# Tuning an antibody Fv against an ICAM-3-like protein

The surface covered by this antibody was a face of beta strands and adjoining loops, where hydrophobic side chains lay among polar and charged ones. It belongs to an intercellular adhesion molecule 3-like protein from Pelecaniformes, and the sequence may represent just one domain. Nothing here was measured: the structures were predicted, and every binding outcome was inferred from them.

Target sequence: RPVPCRVSISPQEPTVEFGTSLLLNCTSTCRNYSQLNWEVSTTKMGTRGPGWVSLNIPNVTDWSLKIHCFGIFGAQRDISTTILRAY

Starting Fv: VH: QVHLVQSGSELKKPGASVKVSCKASGYSSDSNFVKWVRQAPGQGLEWMGWILPNDSVNAYAQGFTGRFVFSLDTSVDTAFLEISSLKTEDTGIYYCATNYDDDDDDVQSFFLSLKVWGRGTLVTVSS VL: QSVLTQPPSASGTPGQSVNISCSGSSSNDDFLFVYWYQQLPGTAPKLLIYRDDNRPSGVPDRFSGSKSDTSASLAISGLRSEDEADYYCATTDAENFDTLFGGGTKLTVL

A model of the two together, with the target as the first chain:
């Protein structure tokens, strides 16, 4: 029986010193997605490769930031959500 | 710059069909959804669903799973909405919209937003 | 499914500020990001605020968005007669990726 496709964010509980940078990664268990993308409230940079997309936040100025990664796999969709916390 | 050009107004009788077009220009078609929104006269915006061009993947909101068909012709960058067995309550303005990403970041999308809108196509269904 | 609730109308005088609220029928945890759209009379809607509090290029800074645990808000400062329009909040259903529109708020500038 085929296993559903999933996305996941690493680190799962991201923390960062205020004013510094953080790199996150989103990975997919499947390679045949039509979309694998971030959704975050601030503009960011990143790179992508087979089954993954990174997010670089170069100057964190939010104490708390909600971050989503989503994938579209034909009719199936998946989303992973985390909260970046600054200290 | 992305621009969406919709077909002109339609006047139809109940039971007929209509096909509304939405032509894109300046559009990177592989990663951009075409989204459809209805607005009945004097009413708010009503979500209909979307189509993603490169995989013929689509989704219809509840209430739009029968008589409403989204399609795409990528050779002319044109999306279509076809409504069959028209009813008077189908009268309204039908908008197409897309999730063009203006953040310059190819790892983030406006999947959840309606950045660029067509002018809308008025469909009037009356006996 | 959650229904986004907006006041049906709001009003202000030129130069004043107004806030338009947007809340769901369940907790704010059901909301992904909130978007705001402006619809001037006889025109297509226009994206005004994306991802809670961001403005697209060309939207004046007198328009601002915010979100709390219980609601989202669109603030318009320095009201002008051209701000008279319908305003819609929207979010995304995380399960089906459907857009959920609020009922709209008709803003009158008196």
């Amino acid at each position: 029986r085929p296993v559903p496709c999933r996305v996941s964010i690493s680190p799962q509980e991201p923390t960062v010193e205020f004013g510094t940078s953080l790199l996150l990664n989103c990975t997919s268990t499947c390679r045949n997605y039509s979309q694998l993308n971030w959704e975050v409230s601030t503009t960011k940079m990143g790179t992508r490769g087979p089954g993954w997309v990174s997010l670089n936040i170069p100057n964190v100025t939010d104490w708390s930031l909600k971050i989503h990664c989503f994938g579209i796999f034909g009719a199936q969709r998946d989303i992973s959500t985390t909260i970046l916390r600054a200290y | 710059q992305v621009h969406l050009v919709q077909s002109g107004s339609e006047l139809k009788k109940p039971g007929a069909s209509v096909k509304v077009s939405c032509k894109a220009s300046g559009y990177s078609s592989d990663s951009n959804f075409v989204k459809w929104v209805r607005q009945a006269p004097g009413q708010g915006l009503e979500w209909m669903g979307w189509i993603l061009p490169n995989d013929s993947v689509n989704a219809y909101a509840q209430g739009f799973t029968g008589r409403f068909v989204f399609s795409l012709d990528t050779s002319v960058d044109t999306a279509f909405l076809e409504i069959s067995s028209l009813k008077t309550e189908d009268t309204g303005i039908y908008y197409c919209a897309t999730n063009y990403d203006d953040d310059d970041d190819d790892v983030q999308s406006f999947f959840l937003s309606l950045k660029v809108w067509g002018r809308g196509t008025l469909v009037t269904v009356s006996s | 499914q959650s229904v986004l609730t907006q006041p049906p109308s709001a009003s202000g005088t030129p130069g004043q500020s107004v806030n338009i609220s947007c809340s769901g029928s369940s907790s704010n945890d059901d909301f992904l990001f909130v978007y705001w759209y402006q619809q001037l009379p006889g025109t297509a809607p226009k994206l005004l605020i994306y991802r809670d509090d961001n403005r697209p290029s060309g939207v004046p800074d007198r328009f601002s968005g915010s979100k709390s645990d219980t609601s989202a808000s669109l603030a318009i400062s320095g009201l002008r007669s051209e701000d008279e329009a319908d305003y819609y909040c929207a979010t995304t259903d995380a399960e089906n990726f459907d857009t959920l529109f609020g009922g709209g708020t008709k803003l009158t500038v008196l």

HC and LC mark the antibody's heavy and light chains, numbered sequentially along each chain. Each trial was compared with the working design, meaning the best one up to that point.

## Trial 1: LC L32->Y / LC N96->H

LC L32, in CDR-L1, lay against target H68 and I79, while LC N96, in CDR-L3, only brushed target R77. Computed binding went down, and the pair was dropped. The variant had no reliable docked position. Larger rings may have crowded the interface, but neither mutation could be blamed individually.

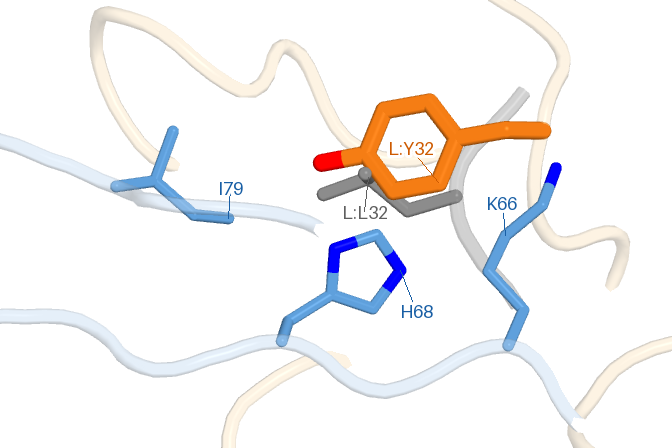
LC L32->Y near target K66, H68 and I79, with the old side chain in gray, the new one in orange and target residues in blue. Dashes in these pictures mark polar contacts in a single prediction; some don't hold up in repeat predictions, and the text doesn't count them.

## Trial 2: HC L52->F / LC L32->I

HC L52, in CDR-H2, rested on target Q35, and LC L32 on target H68 and I79. This variant was inferior by the computed score and was set aside. Its placement was too uncertain to read contacts from. Both mutations preserved hydrophobicity, so shape may have mattered: phenylalanine is bulkier, and isoleucine branches closer to the backbone.

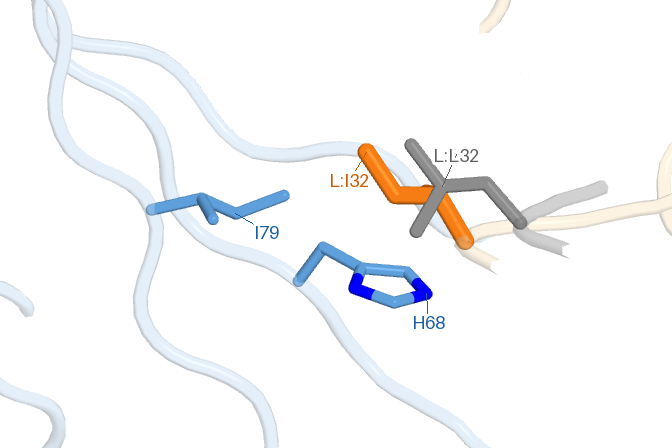
LC L32->I beside target H68 and I79.

## Trial 3: LC L32->R

Here the leucine touching target H68 and I79 was changed alone. Predicted binding fell, so leucine stayed. Again the model could not settle on a complex. A long, charged side chain was probably a poor replacement for compact hydrophobic packing.

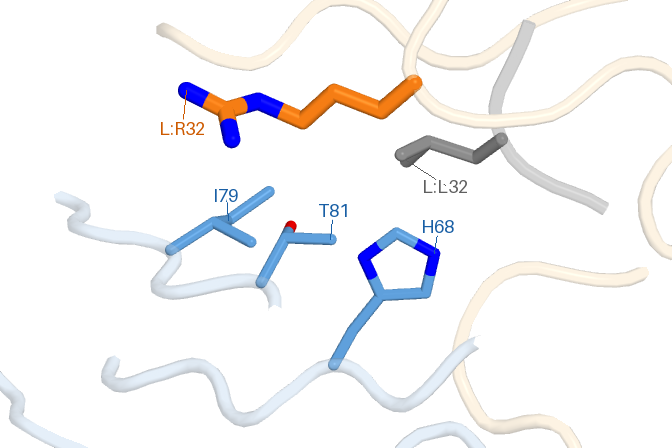
LC L32->R with target H68, I79 and T81.

## Trial 4: HC S31->G / LC N96->S

HC S31, in CDR-H1, made a backbone hydrogen bond to target Q35, and LC N96 grazed target R77. Computed binding held level, and neither mutation was kept. Glycine preserved the bond, as a backbone interaction allows, and serine still only grazed R77. Added contacts elsewhere, including HC F111 on target Q35, brought no net benefit.

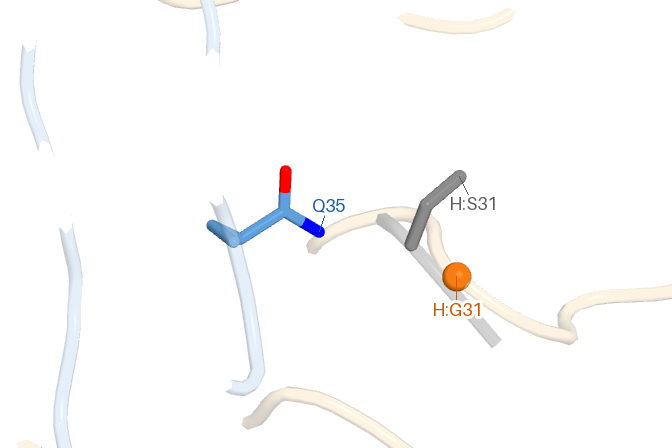
HC S31->G next to target Q35.

## Trial 5: HC W50->R / LC L32->I

HC W50, in CDR-H2, packed against target R77, and LC L32 against target H68 and I79. Computed binding went down sharply, and the variant was discarded. No dependable binding mode emerged. Replacing an aromatic partner of R77 with another positive charge plausibly caused repulsion, although the isoleucine may have contributed too.

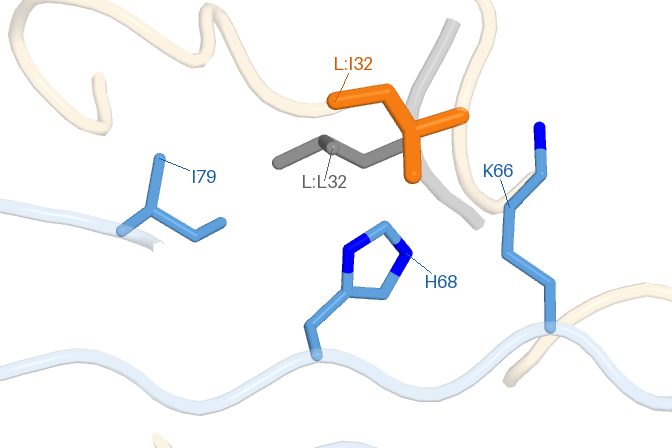
LC L32->I near target K66, H68 and I79, with the variant overlaid on the earlier design's pose.

## Trial 6: HC A59->M / LC Y35->R

HC A59, in CDR-H2, scarcely reached target R77, whereas LC Y35 hydrogen-bonded to target E39. The pair proved inferior by the computed score and was not retained. With the docking uncertain, no new contacts could be assigned. Arginine can pair with glutamate in principle, but its geometry may not have suited this spot, or methionine may have been too large.

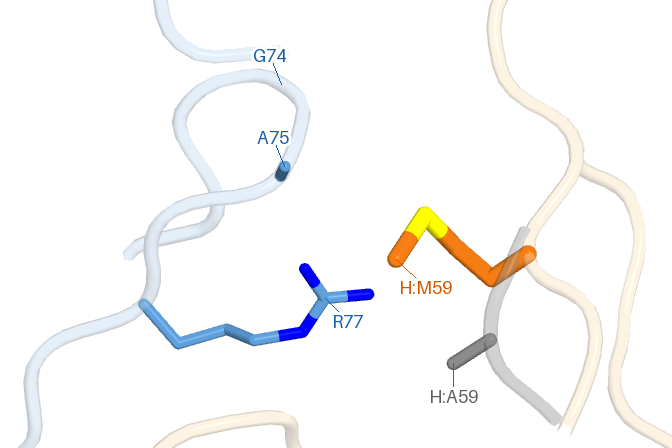
HC A59->M near target G74, A75 and R77.

## Trial 7: HC D105->L / LC R51->D

HC D105, in CDR-H3, lightly touched target K44 and M45. LC R51, in CDR-L2, lay against target E39, V40 and S41 and hydrogen-bonded to the V40 backbone. Predicted binding was about the same, leaving the working design in place.

The antibody shifted, with LC D51 forming a salt bridge to target K66 and a hydrogen bond to target H68, while HC L105 just grazed target K44. HC F111 and L112 gained backbone bonds to target E39, but LC F33 traded target E39, V40 and S41 for I79. Gains and losses apparently cancelled.

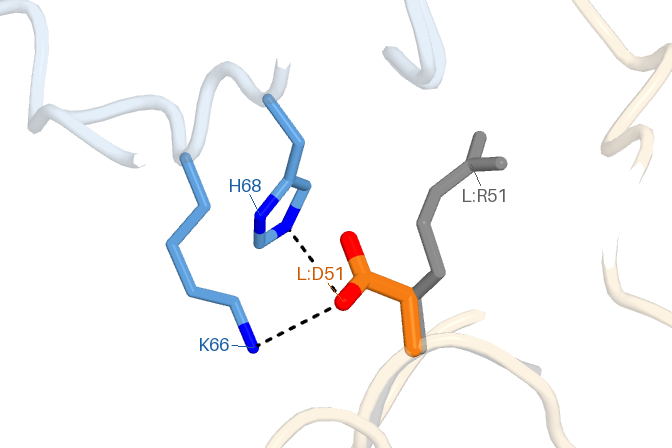
LC R51->D with target K66 and H68, the old binder overlaid on the new pose.

## Trial 8: HC D103->N / HC D106->N

In CDR-H3, HC D103 had no consistent target contact, and HC D106 skimmed target G46 and R48. Removing both charges left computed binding essentially unchanged, and the mutations were not adopted. HC N103 remained out of contact and HC N106 only brushed target M45 and R48, suggesting that these charges contributed little.

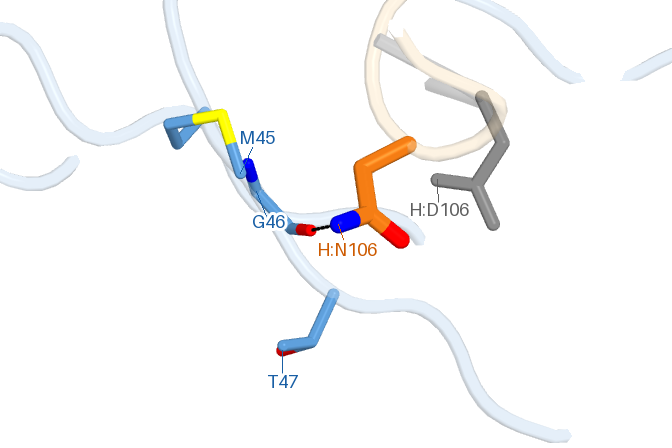
HC D106->N beside target M45, G46 and T47.

## Trial 9: LC F97->L

LC F97, in CDR-L3, sat against target F70 and R77. The variant tied with the working design by the computed score, so phenylalanine stayed. Leucine kept both contacts and added target I72 and I79, though LC L32 lost I79. Hydrophobic character seemed sufficient here, with no need for a ring.

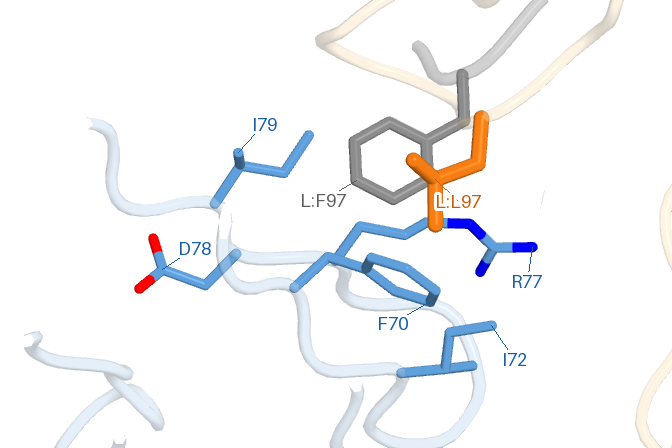
LC F97->L among target F70, I72, R77, D78 and I79.

## Trial 10: HC F33->V / LC V34->M

HC F33, in CDR-H1, packed on target Q35 and I72, while LC V34, in CDR-L1, made no regular target contact. Computed binding went up, and both mutations entered the working design. Neither new residue touched the target consistently, although HC F111 gained contact with target Q35. The contacts did not explain the improvement; better packing within the antibody was one possibility.

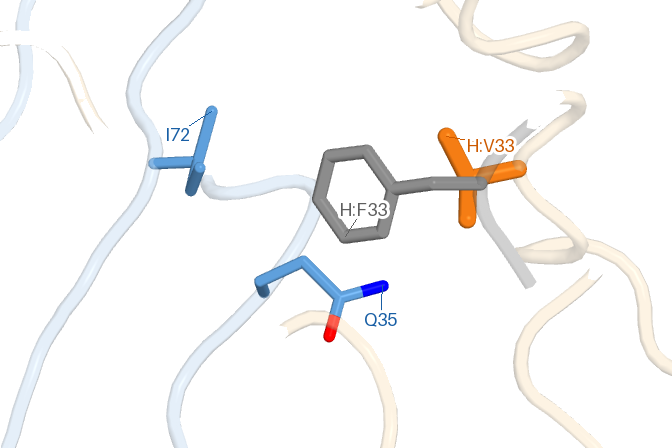
HC F33->V near target Q35 and I72.

## Trial 11: HC D106->P

In the updated working design, HC D106 hydrogen-bonded through its backbone to target R48. The proline variant was superior by the computed score and was carried forward. That bond survived unchanged. Since asparagine here had made no difference in trial 8, albeit with a second mutation, stiffening of CDR-H3 was a likelier explanation than charge removal.

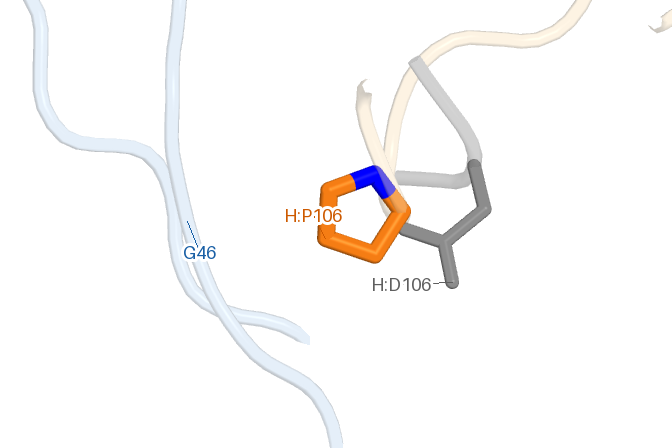
HC D106->P next to target G46.

## Trial 12: HC D105->S / HC L112->F

HC D105 made only glancing contact with target K44, and HC L112, also in CDR-H3, lay on target E39 and F70. Computed binding went up, making this the working design.

HC S105 hydrogen-bonded to the target K44 backbone and packed on M45, while HC F112 kept leucine's partners. HC P106 also reached target M45, HC Q108 bonded to the target T42 backbone, and LC N96 made a backbone bond to target R77. Serine may have let the loops nestle together, and the ring may have covered F70 better, but their effects were not separated.

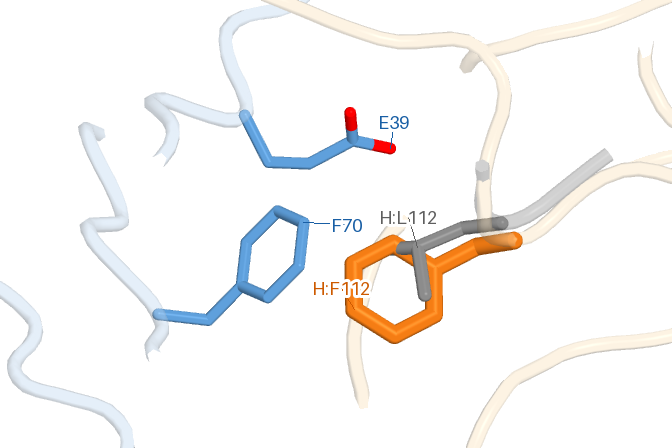
HC L112->F against target E39 and F70.

## Trial 13: HC N54->V / HC S105->Y

HC N54, in CDR-H2, was at the edge of contact with target S34, and HC S105 engaged target K44 and M45. Predicted binding hardly moved, and the working design stood. Valine packed on S34, and tyrosine on target T43. The serine's bond disappeared, as did the HC P106 contact with M45 and the HC Q108 bond to target T42. Either the new packing compensated or those interactions were worth little.

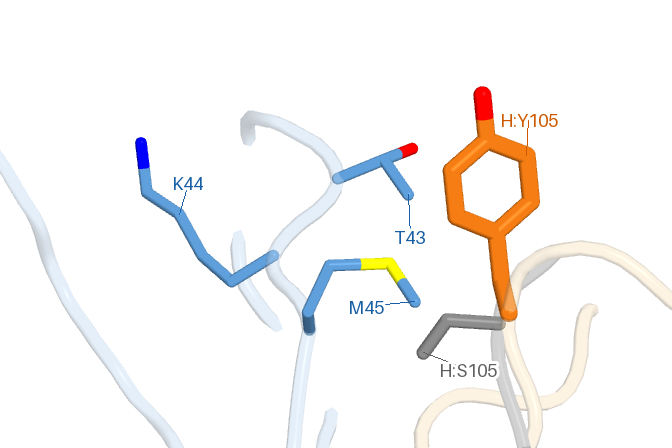
HC S105->Y alongside target T43, K44 and M45.

## Trial 14: HC D104->S / HC Q108->T

HC D104 brushed target T43. HC Q108, further along CDR-H3, packed on target W38 and T43 and hydrogen-bonded to the backbones of V40, T42 and K44. By the computed score the variant was comparable, and it was not taken forward. Serine still only brushed T43, and the shorter threonine engaged just K44, keeping that bond. The contacts did not explain why losing so much of the network cost so little.

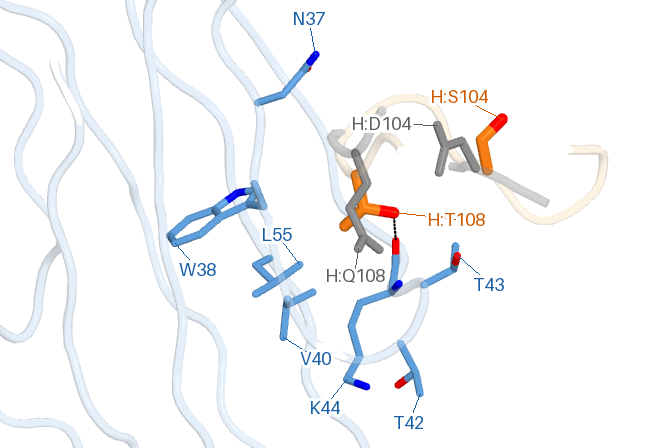
HC Q108->T and HC D104->S with target N37, W38, V40, T42, T43, K44 and L55.

## Trial 15: HC F112->T / LC R51->Y

HC F112 covered target E39 and F70, while LC R51 now formed a salt bridge with target E39 and also touched S41. Computed binding went down steeply, and both mutations were rejected.

Both new residues hydrogen-bonded to E39, and tyrosine also packed on target V40 and S41, but threonine no longer reached F70. Bonds from LC Y35 to E39, LC N54 to S41 and HC Q108 to target T42 were lost. Because aspartate had been tolerated at LC 51, losing arginine alone seemed an unlikely cause. Uncovering F70 or disruption by the tyrosine was more plausible.

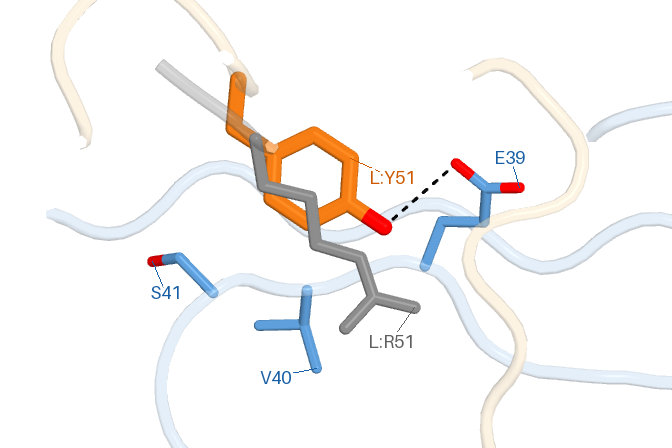
LC R51->Y beside target E39, V40 and S41.

## Trial 16: HC D103->E / LC R51->I

HC D103 had by now acquired a backbone hydrogen bond to target T43, and LC R51 touched target S41 and paired with E39. Computed binding showed no clear change, so the working design was retained. Glutamate made no lasting contact, and isoleucine packed on target V40 and S41 without the salt bridge. HC F111 gained a backbone bond to E39, which may have helped offset the losses.

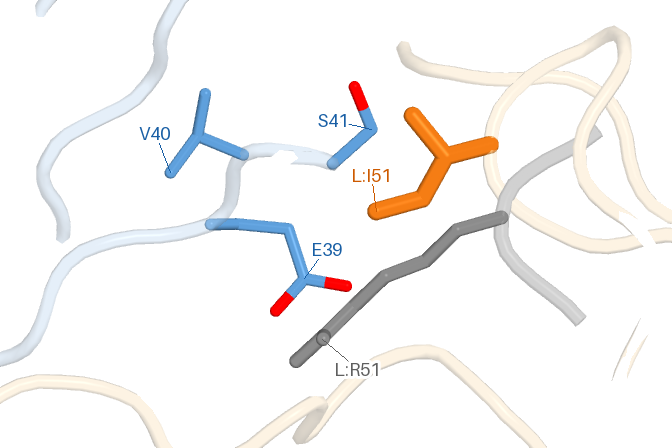
LC R51->I beside target E39, V40 and S41.

## The final design and what the target favored

The best design came from trial 12 and carried HC F33->V / HC D105->S / HC D106->P / HC L112->F / LC V34->M. It was far superior to the start by the computed score, and its interface was predicted with confidence.

Final Fv: VH: QVHLVQSGSELKKPGASVKVSCKASGYSSDSNVVKWVRQAPGQGLEWMGWILPNDSVNAYAQGFTGRFVFSLDTSVDTAFLEISSLKTEDTGIYYCATNYDDDDSPVQSFFFSLKVWGRGTLVTVSS VL: QSVLTQPPSASGTPGQSVNISCSGSSSNDDFLFMYWYQQLPGTAPKLLIYRDDNRPSGVPDRFSGSKSDTSASLAISGLRSEDEADYYCATTDAENFDTLFGGGTKLTVL

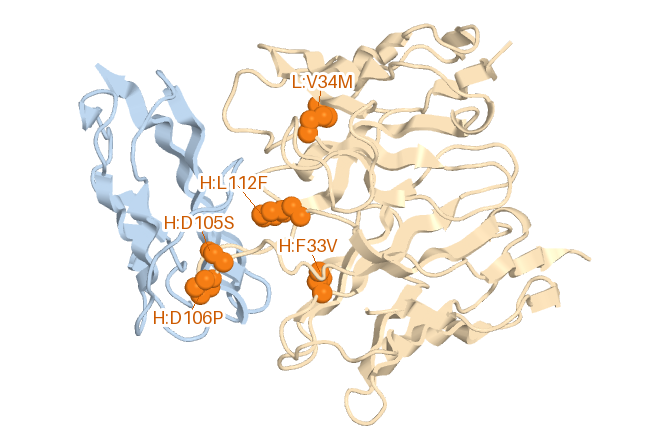
The final complex, with the target in pale blue, the binder in pale orange and side chains that differ from the start as orange spheres.

The predictions favored hydrophobic cover over target H68, F70, I72 and I79. This came from leucine at LC 32, phenylalanine or leucine at LC 97, and phenylalanines at LC 33, HC 111 and HC 112. They also favored keeping HC W50 against target R77 and LC Y35 bonded to target E39, though both were tested only in paired mutations.

Along the target stretch from W38 to R48, CDR-H3 combined packing by HC V107 with backbone hydrogen bonds. Proline at HC 106 was the only mutation shown to improve computed binding by itself. HC 105 and 108 tolerated other side chains, as did LC 51, whose salt bridge appeared dispensable.

The changes to avoid, on these predictions, were arginine, tyrosine or isoleucine at LC 32 (only arginine was tested alone), a positive charge at HC 50 facing target R77, and a small polar residue at HC 112 together with tyrosine at LC 51.